The binder, a 73-residue minibinder, covered a largely helical surface of a DUF4160 domain-containing protein from the Bacteroidota/Chlorobiota group. The site also took in part of a strand and its adjoining loop, and mixed aromatic side chains with charged ones.

Target sequence: MPTILLILGWRLFFYANEGNEPIHIHARKAEMECKYWLDTDTFDVKEAFTSNMNQQSKKEIKKIIYEHFDYIVSEWSKFFKK

Starting binder sequence: NMSPAERRRELRDFELRLMRSMIKYLRMIARRIGGPPPRELLLRFQARMKSIIELMEDPRAVALLEEMEREFM

Co-folded model of the target and the binder:
Amino acid sequence: MPTILLILGWRLFFYANEGNEPIHIHARKAEMECKYWLDTDTFDVKEAFTSNMNQQSKKEIKKIIYEHFDYIVSEWSKFFKK
Amino acid sequence: NMSPAERRRELRDFELRLMRSMIKYLRMIARRIGGPPPRELLLRFQARMKSIIELMEDPRAVALLEEMEREFM
């Protein structure tokens, strides 16, 4: 599972077998883990699931995903040849 | 612990970074397809940027919308 970004203690990554799913990103920091969908038509970041996270950590990871939205979309396309 | 003034500044800073991220995304699309982004996408992004400007009294947000419009529209 390739890491595409390390920032503020978060590791953002894809699972190799999820290329047929809608575009998304997994993230982990300490005990926290999450998955977010990227809606490329509306420039929106929607929670798929979160684990061991509070509202502050959810705000933090969503901010990171929004700020790197173009990069994450680009890396998804490259990794899954889309 | 954040004061109300600090919270307002932080929200304004985030919204500006969001508008910049929207422009970066449009540029990536244009590079990838070798032409202007789809008109429908440009209109949706323009509308969202205008909504952000209405929530903020910040000339930097207006400048970012003008940059997007000048580059893509």
């Amino acid at each position: 599972m390739p890491t595409i970004l390390l920032i503020l203690g978060w590791r953002l990554f894809f699972y190799a077998n999820e290329g047929n799913e809608p575009i998304h990103i997994h993230a982990r920091k300490a005990e926290m883990e999450c998955k977010y969908w990227l809606d490329t038509d509306t420039f929106d970041v929607k929670e798929a699931f979160t684990s061991n996270m509070n509202q502050q950590s959810k705000k933090e990871i969503k901010k990171i995903i929004y700020e790197h939205f173009d990069y994450i979309v680009s890396e998804w396309s490259k990794f899954f040849k889309k | 612990n954040m004061s109300p003034a600090e919270r307002r500044r932080e929200l304004r800073d985030f919204e500006l970074r969001l508008m910049r991220s929207m422009i970066k995304y449009l540029r990536m699309i244009a590079r990838r397809i070798g032409g202007p982004p789809p008109r429908e996408l440009l209109l949706r992004f323009q509308a969202r940027m205008k909504s952000i400007i209405e929530l903020m009294e910040d000339p930097r947000a207006v400048a970012l919308l003008e940059e997007m419009e000048r580059e893509f529209m």

All structures and changes in binding described here were predicted, not measured. Each round made one mutation in the template, the best binder up to that point.

## Round 1: position 41

The mutation was L to V at position 41, in the binder's second helix, where L had rested against target D41. With V, predicted binding came out far weaker than for the template. The variant could not be placed reliably on the target; the shorter side chain may have fallen short of the loop.

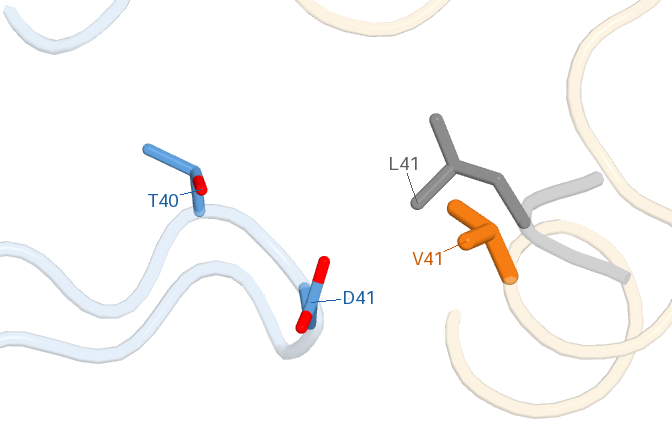
L to V at position 41, with the old side chain gray, the new one orange and target T40 and D41 blue. Only one of the repeated predictions is pictured each time, with dashes for its possible hydrogen bonds; the text follows the consensus of the predictions, so the two can differ.

## Round 2: position 48

R to E at position 48, in the second helix, replaced a side chain hydrogen-bonded to the backbone of target T42 and F43. With E in place, modelled binding fell sharply. No dependable complex emerged, plausibly because a carboxylate cannot donate hydrogen bonds to backbone carbonyls.

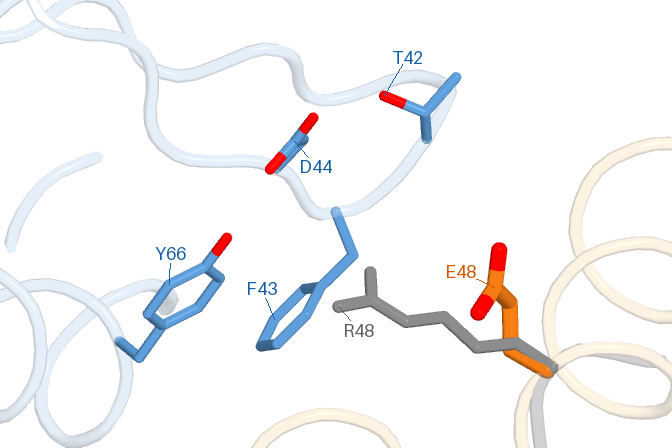
R to E at position 48, overlaid on the template's pose, with target T42, F43, D44 and Y66.

## Round 3: position 28

M to R at position 28 changed a first-helix residue that had lain against target D70 and V73. This variant was predicted to bind much more weakly than the template. Its placement was uncertain, but a charged group probably suited the nonpolar target V73 poorly.

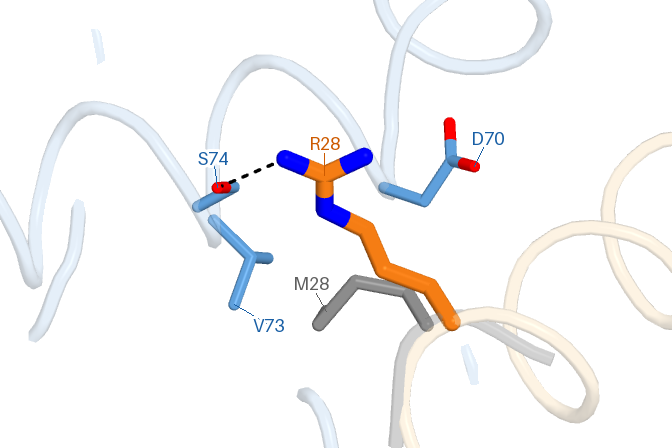
M to R at position 28, beside target D70, V73 and S74.

## Round 4: position 25

Y to S at position 25, in the first helix, removed a ring that had touched target T40, F43, F69, D70 and V73 and hydrogen-bonded to the T40 backbone. With S, computed binding came out far weaker. No clear binding mode remained, and S was presumably too small to cover this largely hydrophobic patch.

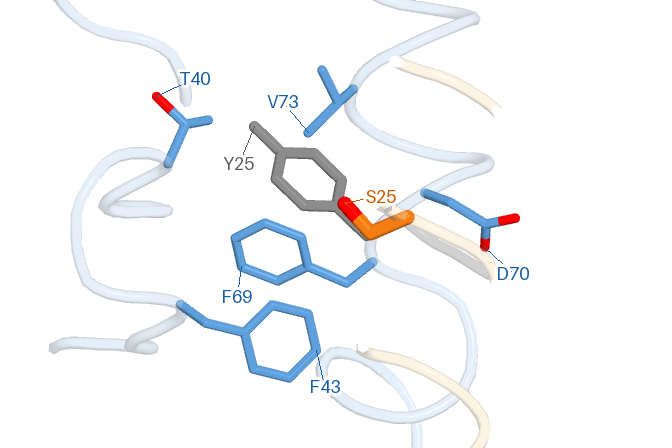
Y to S at position 25, overlaid on the template's pose, with target T40, F43, F69, D70 and V73.

## Round 5: position 24

The mutation was K to L at position 24, in the first helix. K had lain against target D70 in a salt bridge and hydrogen-bonded to the backbone of target E67. With L in place, predicted binding fell steeply. The complex was poorly defined, likely because L could supply neither polar interaction.

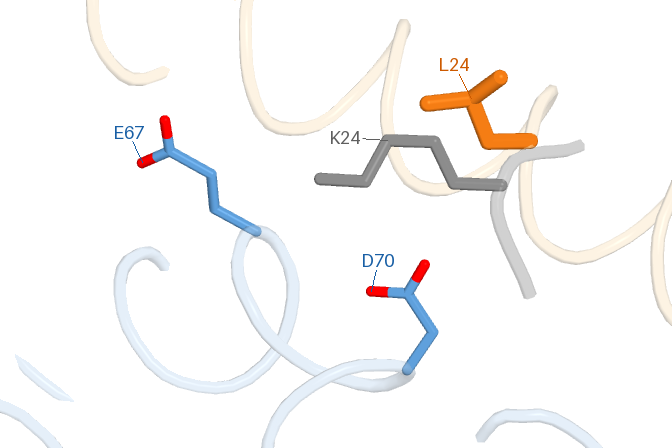
K to L at position 24, beside target E67 and D70.

## Round 6: position 18

L to V at position 18 shortened a first-helix side chain in contact with target F43 and Y66. The variant was by far the stronger predicted binder and became the template. V touched the same aromatic residues, so the contacts did not explain the gain. Its smaller size may have let the helix seat more comfortably.

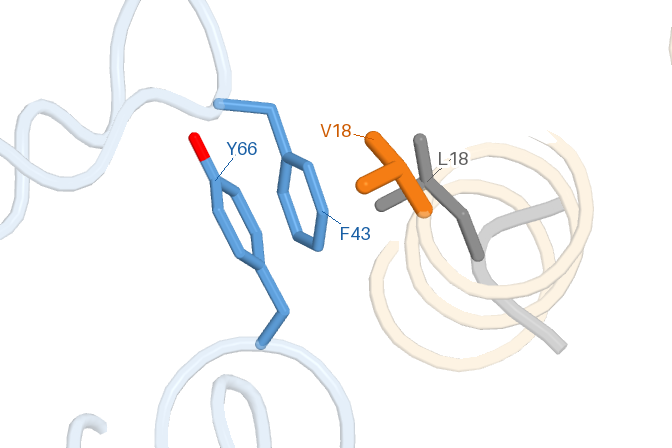
L to V at position 18, beside target F43 and Y66.

## Round 7: position 25

Y to R at position 25 replaced the ring that still covered target T40, F43, F69, D70 and V73. With R, modelled binding came out far weaker than for the template, and no trustworthy arrangement was found. Together with round 4, this suggested that the patch needed a broad aromatic surface, which length alone could not replace.

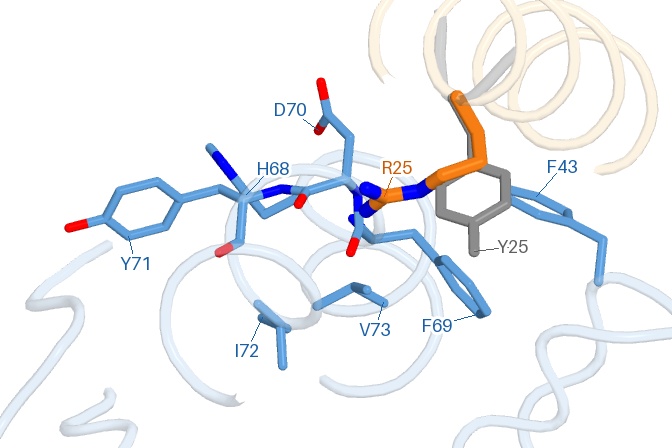
Y to R at position 25, overlaid on the template's pose, with target residues including F43, F69, D70 and V73.

## Round 8: position 48

R to L at position 48 exchanged a residue that, in this template, hydrogen-bonded to the backbone of target F43. With L in place, computed binding fell markedly. The binder had no settled position, probably because L, like E, lacked a side-chain hydrogen-bond donor.

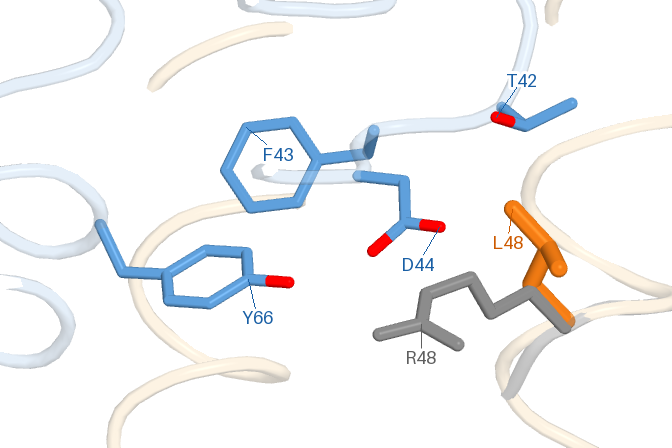
R to L at position 48, overlaid on the template's pose, with target T42, F43, D44 and Y66.

## Round 9: position 44

R to Y at position 44 altered a second-helix residue that had leaned on target D41. The variant was predicted to be much the weaker binder. Its contacts could not be assigned with confidence, but losing a positive charge beside the acidic D41 was a plausible cause.

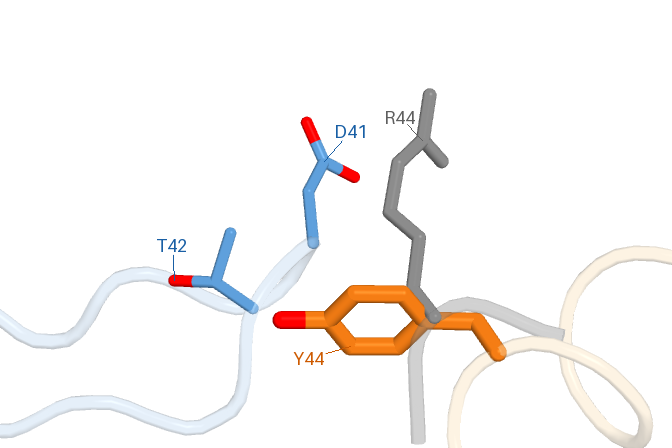
R to Y at position 44, beside target D41 and T42.

## Round 10: position 32

R to H at position 32, in the first helix, replaced the hydrogen-bond partner of target S77. With H, predicted binding came out far weaker. H made no consistent contact with the target, and binder M28 lost touch with target V73. The shorter side chain probably could not reach S77, loosening this end of the helix.

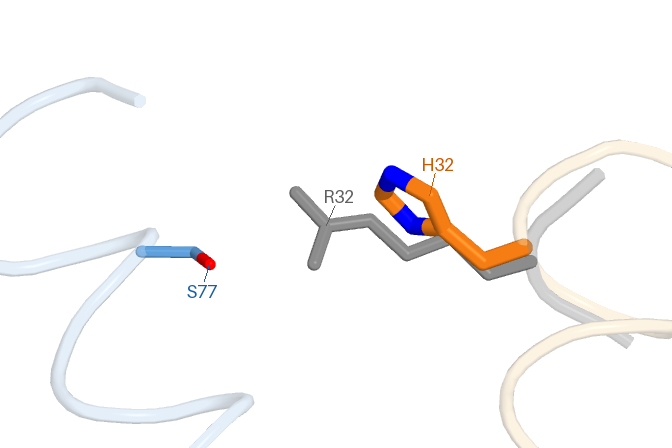
R to H at position 32, with target S77.

## Round 11: position 41

L to F at position 41 enlarged the side chain resting on target D41. With F in place, modelled binding fell sharply. F only grazed target T40 and D41, and binder R44 no longer lay against D41. Since V had also fared poorly, the position appeared to depend on the particular shape of L.

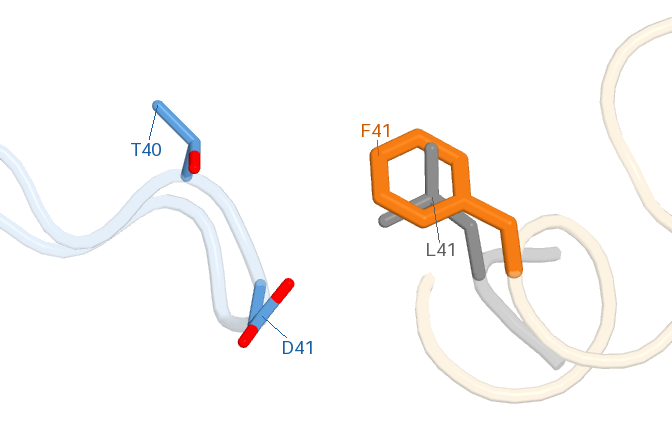
L to F at position 41, beside target T40 and D41.

## Round 12: position 45

F to Y at position 45 added a hydroxyl to a second-helix ring that had touched target F43. The variant was predicted to be neither appreciably stronger nor weaker, and was not kept. Y retained that contact and hydrogen-bonded to the backbone of target T40, while binder M28 lost its contact with target V73. These changes may have offset each other.

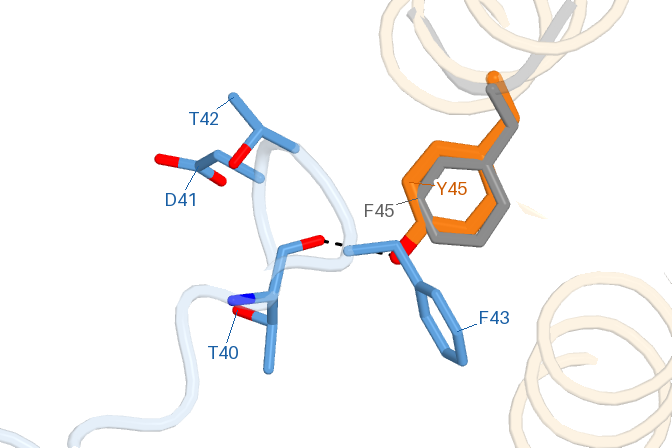
F to Y at position 45, beside target T40, D41, T42 and F43.

## Round 13: position 48

R to K at position 48 replaced the side chain hydrogen-bonded to the backbone of target F43. With K, computed binding came out far stronger, and the variant became the template. K kept the hydrogen bond and also lay against F43. Unlike E and L, it remained a positively charged donor, and its slimmer tip probably fitted better than that of R.

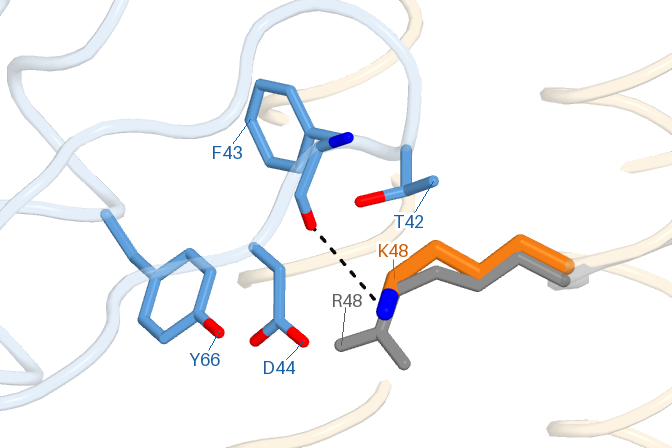
R to K at position 48, with target T42, F43, D44 and Y66.

## Round 14: position 14

F to D at position 14, in the first helix, removed a ring that had contacted target K63 and Y66. With D in place, predicted binding stayed about level, and the template kept F. D formed a salt bridge with target K63, which apparently made up for the lost nonpolar contact.

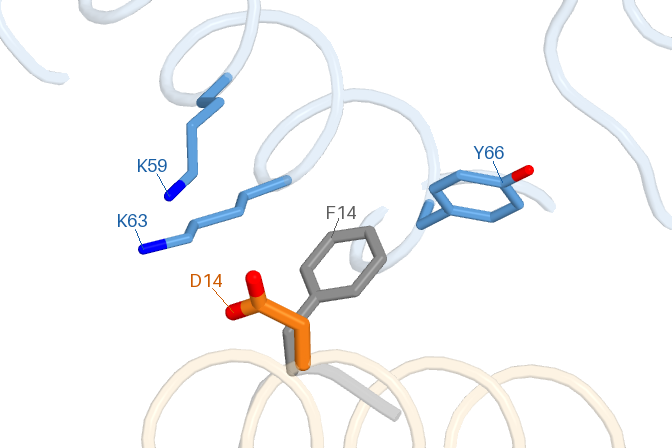
F to D at position 14, with target K59, K63 and Y66.

## Round 15: position 22

M to Y at position 22 changed a first-helix residue that had sat against target F43. The variant was a far weaker predicted binder than the template. No convincing bound structure resulted, perhaps because a rigid ring crowded a space that the flexible M had fitted.

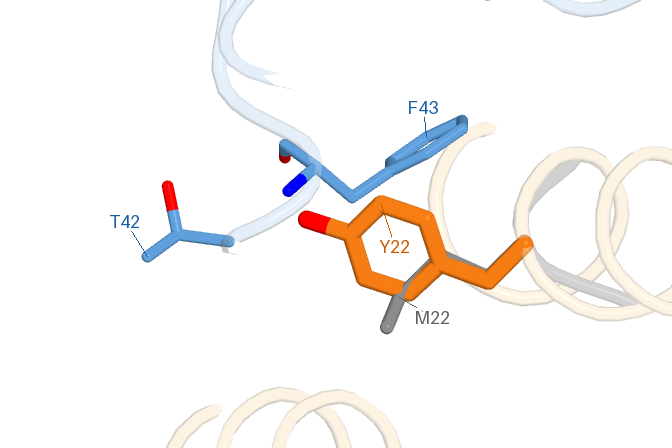
M to Y at position 22, overlaid on the template's pose, with target T42 and F43.

## Round 16: position 17

R to L at position 17, in the first helix, replaced a residue that had touched target K63 and formed a salt bridge with target E67. With L, modelled binding came out stronger than for the template, and the mutation was kept. L lay against target Y66 and E67. Nonpolar contact and the removal of a like charge near K63 probably outweighed the lost salt bridge.

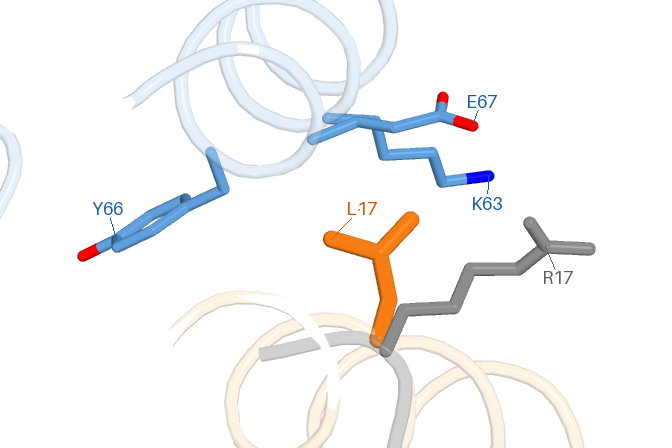
R to L at position 17, beside target K63, Y66 and E67.

## Final design and target preferences

The best design combined L to V at position 18, R to K at position 48 and R to L at position 17. It was predicted to bind far more strongly than the starting design, through a confidently modelled interface.

Final binder sequence: NMSPAERRRELRDFELLVMRSMIKYLRMIARRIGGPPPRELLLRFQAKMKSIIELMEDPRAVALLEEMEREFM

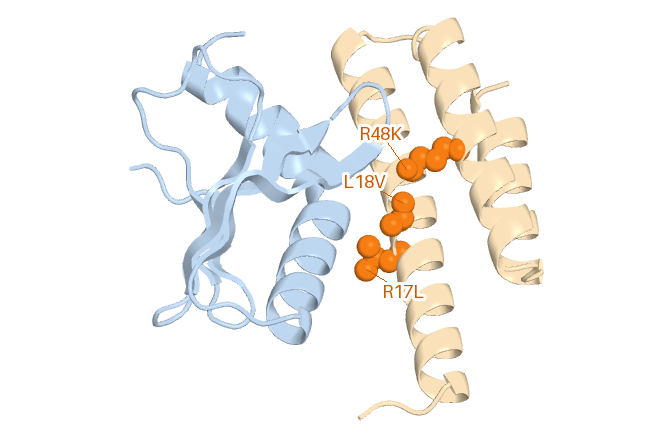
The final complex, with the target pale blue, the binder pale orange and side chains that differ from the start as orange spheres.

The predictions favored a closely fitted nonpolar core around target F43 and Y66. On the binder, this meant L at 17, a compact V at 18, a flexible M at 22 and either F or Y at 45, with the aromatic Y25 extending to target F69 and V73. Binder M28 and L41 were also preferred to their replacements, although L41 was not among the final contacts.

Around that core, the predictions favored long, positively charged binder side chains: K24 at target D70, R32 at target S77, R44 at target D41 and K48 at the backbone of target F43. Binder position 14 accepted either an aromatic or an acidic partner for target K63. The predictions argued against giving up those positive residues or the ring at 25, adding bulk at 22, resizing 41, or placing R at 17 or 28.